Engineer: The target is the protein component of bacterial ribonuclease P, and the binder is a nanobody.

Target: METDGLERFPKEERISKWKEIERVLREGESLRGSFFTLFIRRAERRRFGILTKKIKGGVKRNKLRRRLREIYRKEKKWMEDGIEIVVVVGKEALEKTYWELREEFLGLLKKGGYWKGPS

Starting nanobody: EVQLVESGGGLVQPGGSLRLSCTTSTSILRFSVMGWYRQAPGKQRELVASITVDDFTLYADSMKGRFTISRDNARNTVFLEMNNLTTEDTAVYYCNAHDNENRYLKLDYWGQGTQVTVSS

Predicted starting complex, target first:
């Protein structure tokens, strides 16, 4: 699996139920990027969810979700504790590399004040 | 100063359809989320559907498959297409627009509501 427990993405950190998503969309701070928008709310524990919009093809959707989960998994140790993040992402992100997605994701976290890691 | 104006409500028979419209006095791109809520007599206001500025749509489980939310940026309008209506859909329907770009400053606007009545 992985060699560092801090890079895991366990089931309790996942957001998938519609009421949980609605709460983050309504209560969270919106941080709009070029490829996706982050919605972030302060909460008791860390959670992450990915919402894909109008992306046809299960393979394309799953690849994009896997990349975003990997970014979250690897970078969450540098994030503020106790935040719930919902990423709303569309087909524009399919043309981007892992590193371009990571750069925007981290950039938005820094802009919002949710990043504790290296500049 | 932001105004939301709902229209398209009315009386409809069971199995019928309605299209609600919510027009804003400003660009709807200002708001990260817009949506429709409803409140039946004696019940709490509940989400029907939301749409994000990025066109992601979210529906309450009970509405899925019957209702469709959409938006038209050029007309600053959000729509709710409601199909196969039952008496349980009778309620006042409210348009909401919000954005929370600043953790201590919140934009949250509601329309006055439009009545939908499903009756034989």
């Amino acid at each position: 699996m992985e060699t560092d427990g801090l890079e895991r993405f366990p089931k309790e950190e996942r957001i998938s139920k519609w009421k949980e998503i609605e709460r983050v969309l309504r209560e969270g701070e919106s941080l709009r990027g070029s490829f996706f928008t982050l919605f972030i709310r302060r909460a008791e524990r860390r959670r992450f969810g990915i919402l894909t919009k109008k992306i046809k093809g299960g393979v394309k959707r799953n690849k994009l979700r896997r990349r975003l989960r990997e970014i979250y998994r690897k970078e969450k140790k540098w994030m503020e504790d106790g935040i719930e993040i919902v990423v709303v992402v569309g087909k524009e992100a399919l043309e981007k590399t892992y590193w371009e997605l990571r750069e925007e994701f981290l950039g938005l976290l820094k802009k919002g004040g949710y990043w504790k890691g290296p500049s | 100063e932001v105004q939301l104006v709902e229209s398209g409500g009315g009386l409809v028979q069971p199995g019928g359809s309605l299209r609600l419209s919510c027009t804003t006095s400003t660009s709807i791109l200002r708001f990260s989320v817009m949506g429709w809520y409803r409140q039946a007599p004696g019940k709490q206001r509940e989400l029907v559907a939301s749409i994000t500025v990025d066109d992601f749509t979210l529906y309450a489980d009970s509405m899925k498959g019957r209702f469709t939310i959409s938006r038209d940026n050029a007309r600053n309008t959000v729509f709710l297409e409601m199909n196969n209506l039952t008496t349980e859909d009778t309620a006042v329907y409210y348009c909401n627009a919000h954005d929370n770009e600043n953790r201590y400053l919140k934009l949250d606007y509601w329309g006055q509501g439009t009545q939908v009545t499903v009756s034989s």

Where is the site?

Analyst: It spans a target helix bearing Trp18, Ile21, Glu22, Leu25 and Arg26, and strands bearing Glu29, Ser30, Arg32, Thr37, Phe39 and Val88. Numbering is sequential along each chain and follows no antibody scheme. All structures and effects on binding are computed, with none tested experimentally.

Engineer: Each design is built on the incumbent, the best so far. What does E101S in CDR3 do?

Analyst: It is predicted to be deleterious. Glutamate and serine both only graze target Glu29 and Ser30, but binder Asp99 loses its hydrogen bond to target Ser30, suggesting an indirect effect through the loop.

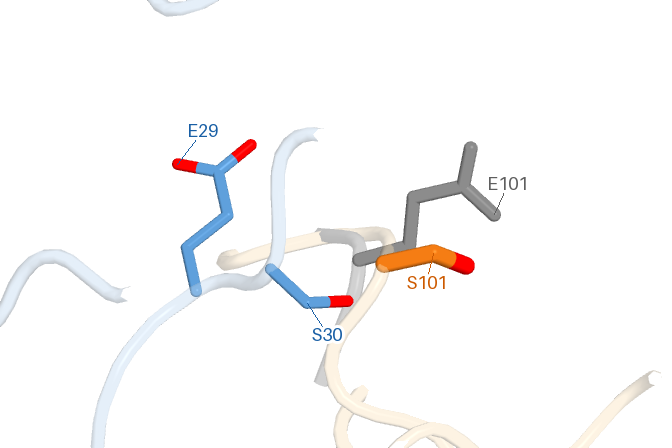
E101S beside target Glu29 and Ser30, with the old side chain gray, the new one orange and target residues blue. Each close-up shows one of several predicted models, with close polar atoms joined by dashes; the text follows the consensus of the predictions, so the two can differ.

Engineer: What about V33I in CDR1 with D54L in CDR2?

Analyst: Predicted affinity decreases sharply, and no reliable complex emerges. Val33 rests against target Leu25 and Phe39, while Asp54 hydrogen-bonds to target Thr37. Isoleucine adds bulk and leucine's side chain cannot hydrogen-bond, so either replacement could be responsible.

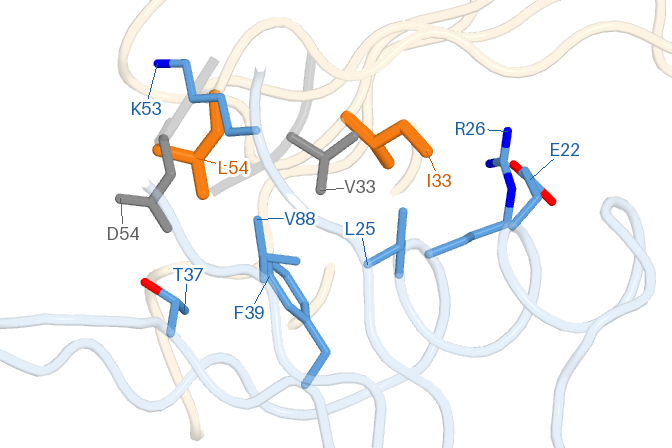
V33I and D54L with target Leu25, Thr37, Phe39 and Lys53.

Engineer: And V53L in CDR2?

Analyst: It is predicted to destabilize the complex. Both side chains lie against target Arg32, but binder Asp99 again loses its bond to target Ser30. The longer leucine may shift the fit along that strand.

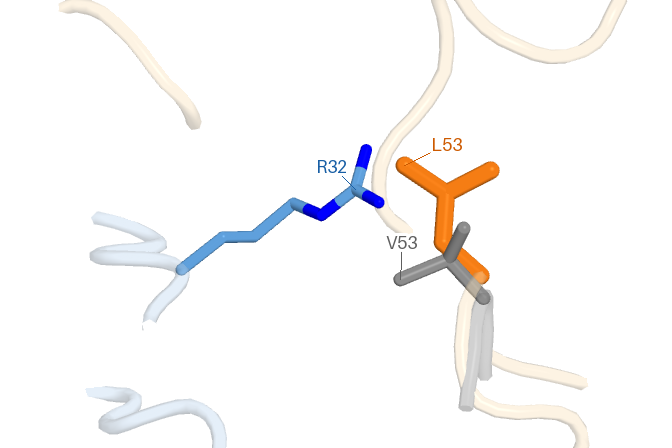
V53L next to target Arg32.

Engineer: How does S32F in CDR1 fare with N100G in CDR3?

Analyst: The pair is predicted to be strongly deleterious, leaving the nanobody's placement uncertain. Ser32 sits against target Phe39, and Asn100 pairs backbone to backbone with target Ser30. Phenylalanine may crowd the interface and glycine may loosen the loop, but their effects cannot be separated.

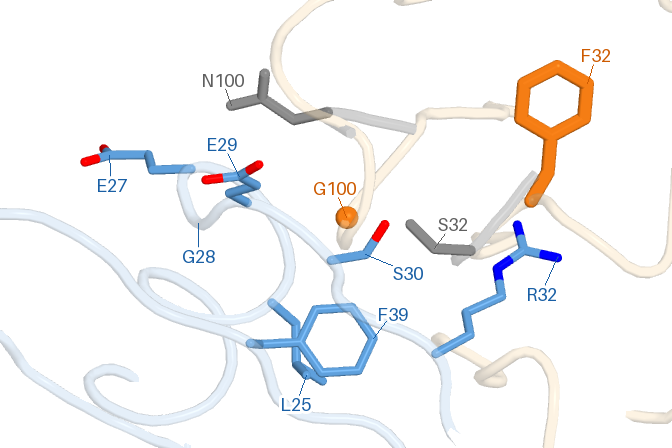
S32F and N100G, overlaid on the incumbent's pose, with target Ser30, Arg32 and Phe39.

Engineer: What happens with F56V in CDR2?

Analyst: Predicted affinity decreases. The phenyl ring reaches target Leu51, Lys53 and Val88, whereas valine keeps only Val88, apparently too small to cover the patch. Binder Tyr37 gains a hydrogen bond to target Arg26, but other contacts with target Leu25, Arg32 and Thr37 are lost.

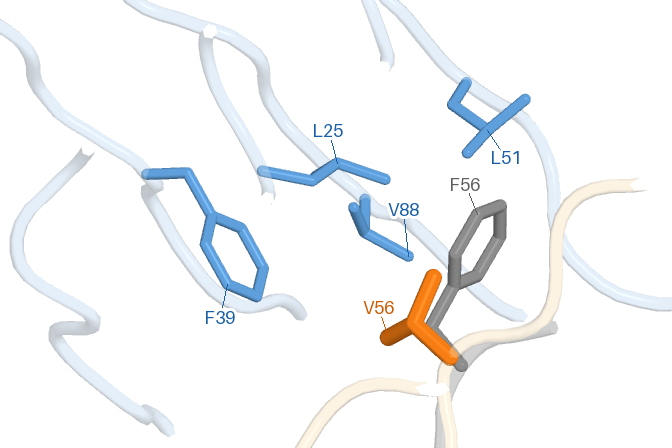
F56V near target Leu51 and Val88, with the old binder overlaid on the new pose.

Engineer: And K106E with D108N, both in CDR3?

Analyst: They are predicted to destabilize the complex greatly, and no dependable pose remains. Lys106 has no lasting contact, but Asp108 forms a salt bridge with target Arg26. Removing that acid's charge is a plausible cause, though the reversal at 106 may contribute.

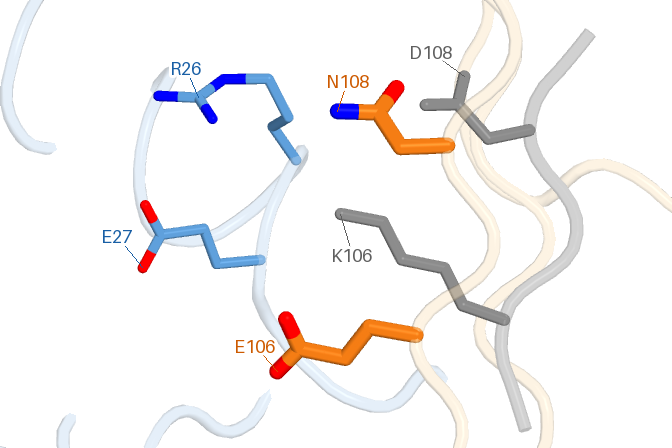
K106E and D108N with target Arg26 and Glu27.

Engineer: What does L58I in CDR2 give?

Analyst: A large decrease in predicted affinity, with no clear binding mode. Leu58 nestles against Trp18, Ile21 and Glu22 on the target helix. Isoleucine is the same size but branches nearer the backbone, so shape probably matters here.

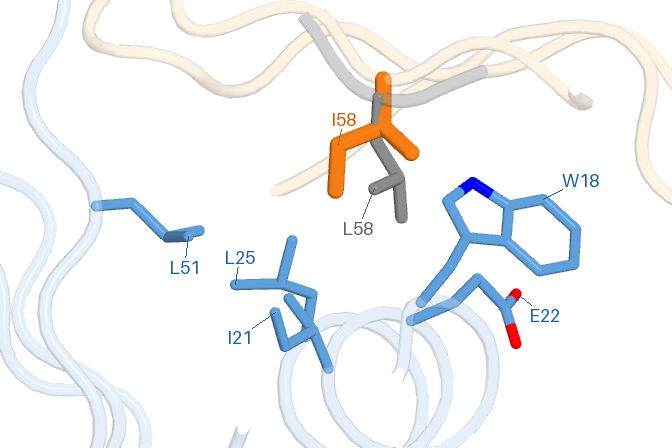
L58I with target Trp18, Ile21 and Glu22.

Engineer: How about F31L in CDR1?

Analyst: It is predicted to be highly deleterious, and the docking becomes uncertain. Phe31 only brushes target Arg32, so contacts do not explain this. The ring may support the loop's own structure.

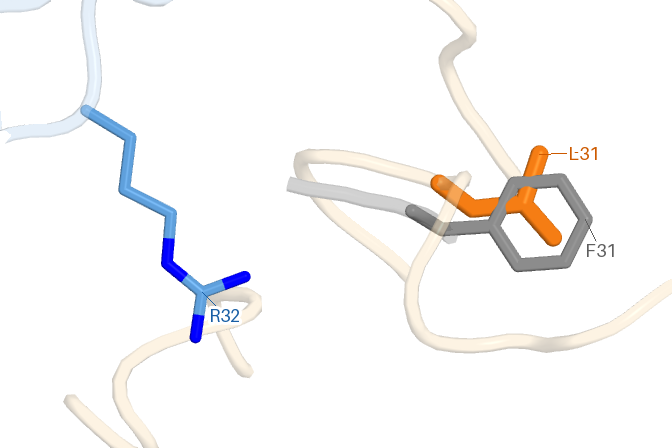
F31L beside target Arg32.

Engineer: And its neighbor, with S32T?

Analyst: Predicted affinity decreases steeply, without a credible pose. Threonine keeps the hydroxyl but adds a methyl group where serine meets target Phe39. A tight space would fit both this result and the design containing S32F.

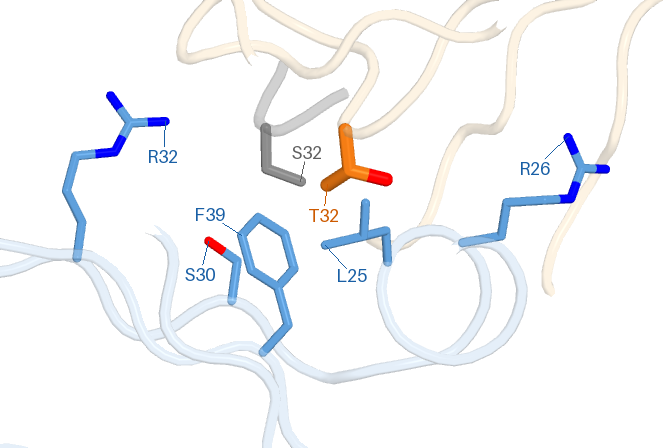
S32T with target Arg32 and Phe39.

Engineer: What does N100H do?

Analyst: It is predicted to be deleterious, so the starting nanobody remains the incumbent. Histidine skims target Ser30 without asparagine's backbone hydrogen bond. Binder Thr52 takes over from Ser32 against target Phe39, and contacts with target Trp18 and Arg26 drop away, suggesting that the ring shifts the interface.

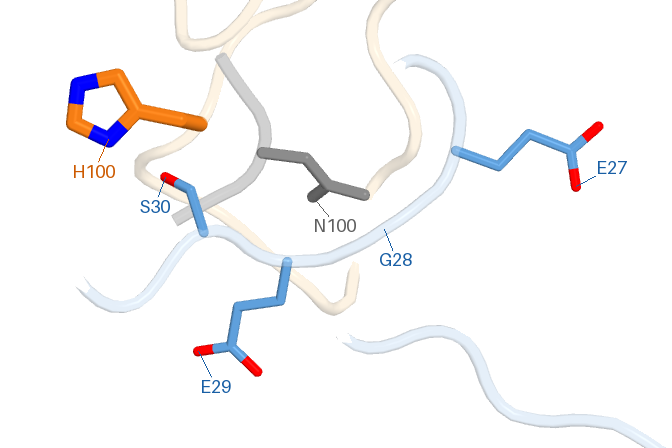
N100H alongside target Glu27 through Ser30.

Engineer: What about R30Y in CDR1 with R103L in CDR3?

Analyst: Predicted affinity increases, and both replacements enter the incumbent. Tyr30 keeps the backbone hydrogen bond to target Arg32. Leu103 makes no persistent contact, giving up a salt bridge to target Glu29 and a hydrogen bond to target Gly112, but also removing a positive charge near target Arg42. That relief may help, though neither replacement is isolated here. In CDR2, Thr52 and Asp54 now touch target Val88, and Asp55 takes over from Asp54 against target Lys53.

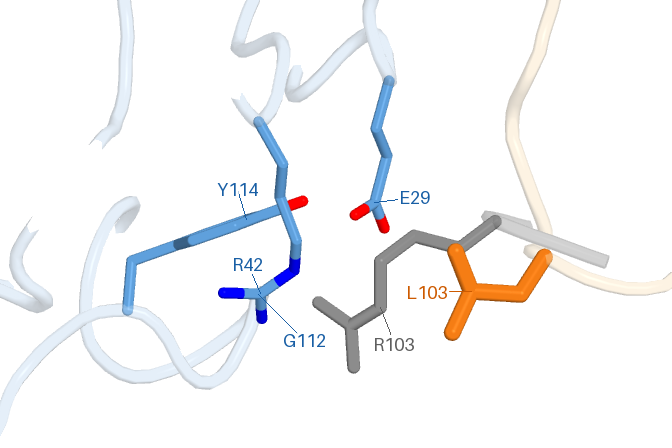
R103L with target Glu29, Arg42, Gly112 and Tyr114.

Engineer: From there, how do D99L and N100Q in CDR3 fare?

Analyst: They are predicted to destabilize the complex severely, leaving no trustworthy arrangement. Asp99 hydrogen-bonds to target Ser30 and forms a salt bridge with target Arg32, which leucine's side chain cannot do. Asn100 here bonds to the target backbone at Arg26, Glu27, Gly28 and Ser30, and glutamine may overreach. Either could be the cause.

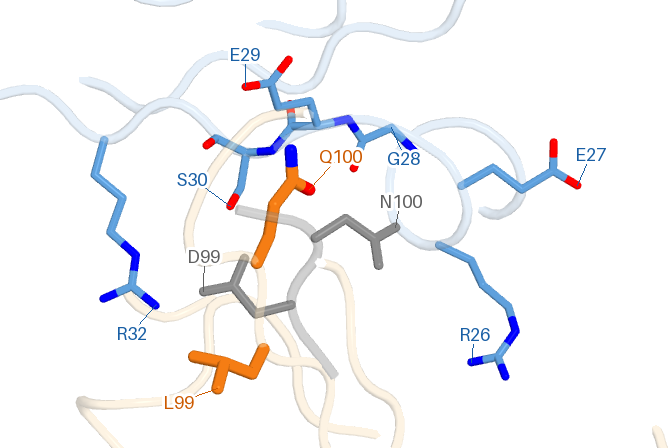
D99L and N100Q, overlaid on the incumbent's pose, with target Arg26, Gly28, Ser30 and Arg32.

Engineer: And N100T alone?

Analyst: That is predicted to be strongly deleterious, with the pose unresolved. Threonine is polar but shorter, and branches early. Together with the other replacements here, this suggests that bonding to the target backbone depends on asparagine's particular geometry.

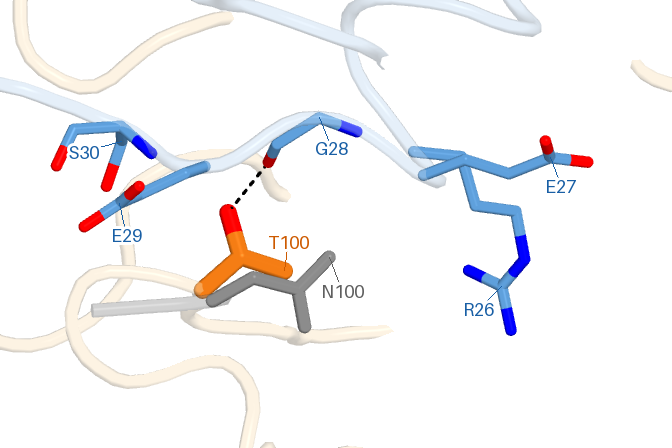
N100T beside target Arg26 through Ser30.

Engineer: What happens with Y30R and V33L in CDR1?

Analyst: Predicted affinity decreases greatly, and the nanobody cannot be placed reliably. Position 30 bonds to target Arg32 through its backbone with either side chain in earlier designs, while Val33 touches target Phe39. Crowding at 33 would also fit the design containing V33I, but neither enlargement occurs alone.

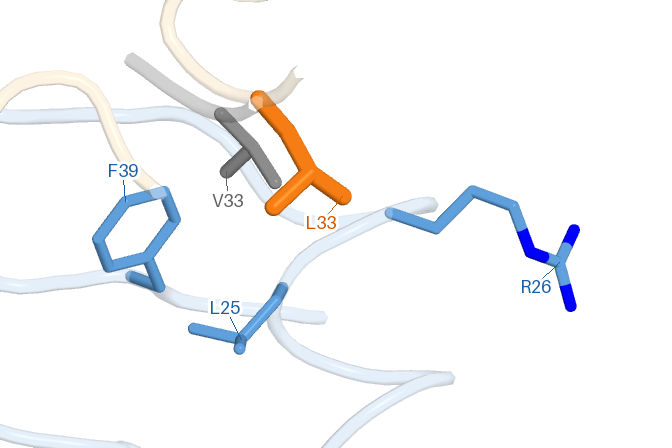
V33L with target Leu25, Arg26 and Phe39.

Engineer: And the reversion L103R?

Analyst: It is predicted to be highly deleterious, with no convincing complex. Leu103 therefore matters, at least alongside Tyr30, despite lacking a steady contact. Renewed repulsion from target Arg42 is a possible reason.

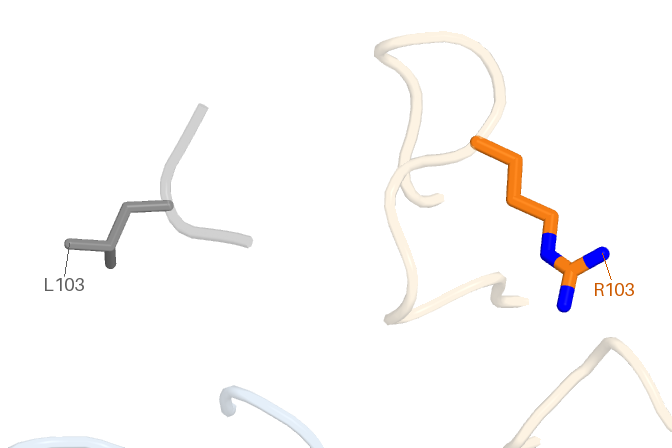
L103R overlaid on the incumbent's pose, with no target residue near enough to draw.

Engineer: What does S50N in CDR2 do?

Analyst: It is predicted to stabilize the complex and joins the incumbent. Serine lightly touches target Leu25, and asparagine also grazes target Glu22. The longer polar side chain may fill space beside the helix, but no new firm contact explains the gain.

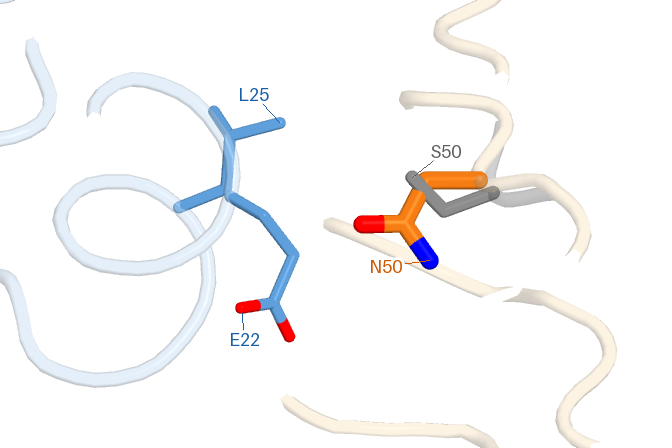
S50N with target Glu22 and Leu25.

Engineer: How about D54E?

Analyst: It is predicted to be beneficial and is carried forward. Glutamate keeps the hydrogen bond to target Thr37 and extends the packing from target Val88 to Val89 and Gly90. Its extra methylene seems to add enough reach to outweigh lost hydrogen bonds from binder Tyr30 to target Arg32 and binder Asn100 to target Glu27.

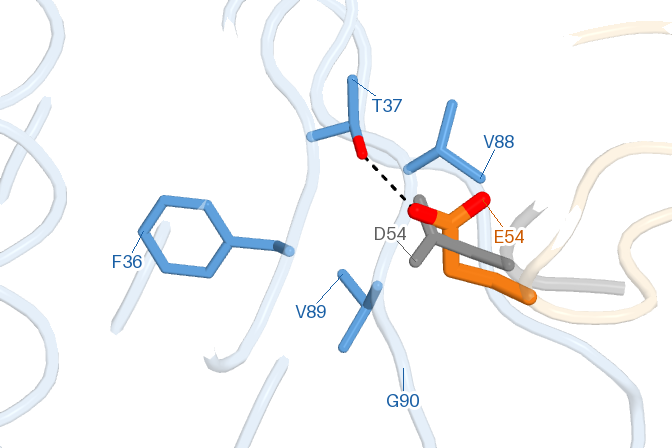
D54E with target Thr37, Val88, Val89 and Gly90.

Engineer: And N102Y in CDR3?

Analyst: Predicted affinity decreases sharply, and the binding mode is undefined. Asn102 has only a glancing contact with target Glu29, which does not explain the loss. A bulky ring might disturb the loop.

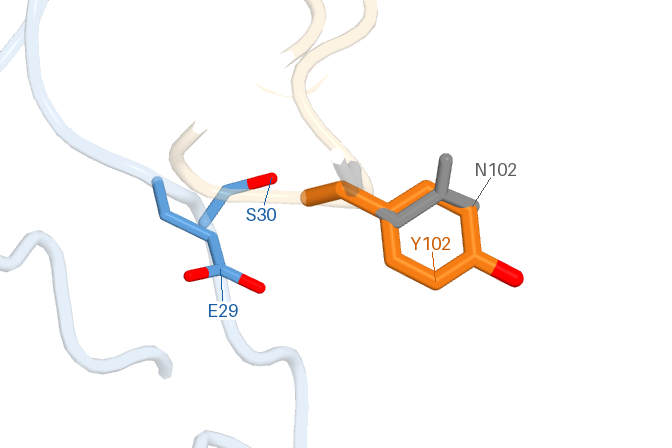
N102Y, overlaid on the incumbent's pose, near target Glu29 and Ser30.

Engineer: What does L58I do on this incumbent?

Analyst: It is again predicted to destabilize the complex greatly, with no reliable pose. Leu58 still fits against target Trp18, Ile21 and Glu22, and the same result in two backgrounds strengthens the case for leucine's shape.

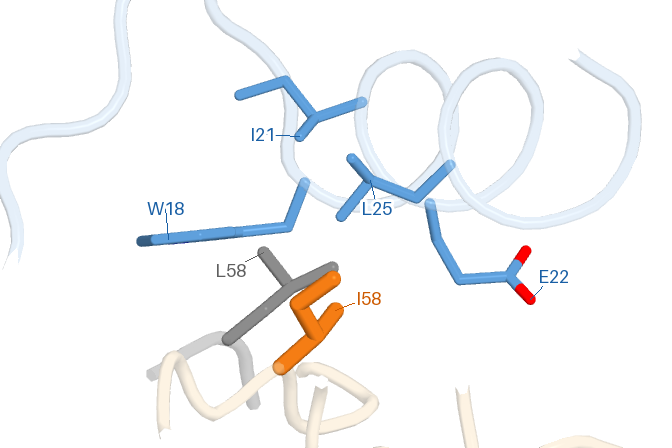
L58I beside target Trp18, Ile21, Glu22 and Leu25.

Engineer: Which design is best overall?

Analyst: The one carrying R30Y, S50N, D54E and R103L. Its interface is confidently modeled, and its predicted affinity is far above the starting nanobody's.

Its sequence: EVQLVESGGGLVQPGGSLRLSCTTSTSILYFSVMGWYRQAPGKQRELVANITVEDFTLYADSMKGRFTISRDNARNTVFLEMNNLTTEDTAVYYCNAHDNENLYLKLDYWGQGTQVTVSS

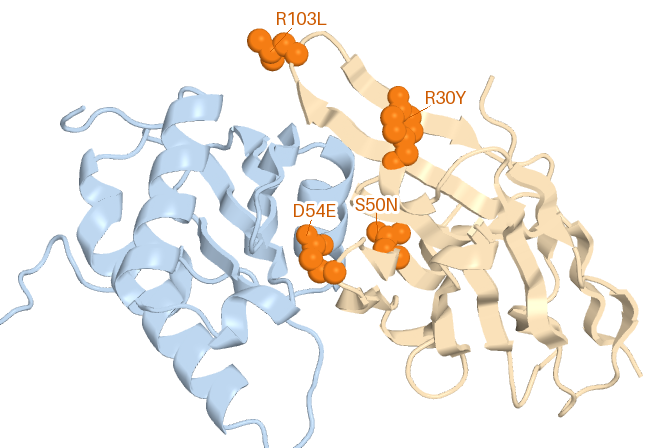
The final complex, with the target pale blue, the binder pale orange and the replaced side chains as orange spheres.

Engineer: So what does this target want from a binder?

Analyst: The predictions favor leucine at 58 against the target helix and a large hydrophobic ring at 56 over target Leu51 and Val88. They favor glutamate at 54, bonding to target Thr37 while reaching Gly90, and asparagine at 50. Near target Phe39, they favor a small serine at 32 and, less certainly, valine at 33.

In CDR3, they favor asparagine at 100 along the target backbone, and leucine over arginine at 103. Acids at 99 and 108 complement target Arg32 and Arg26, though the evidence for them, as for binder Tyr30, comes from paired replacements.

The predictions argue against extra bulk at 32 and 53, early branching at 58 and a smaller side chain at 56. They also favor keeping binder Phe31, Glu101 and Asn102, where replacements are predicted to be costly even though these residues scarcely meet the target.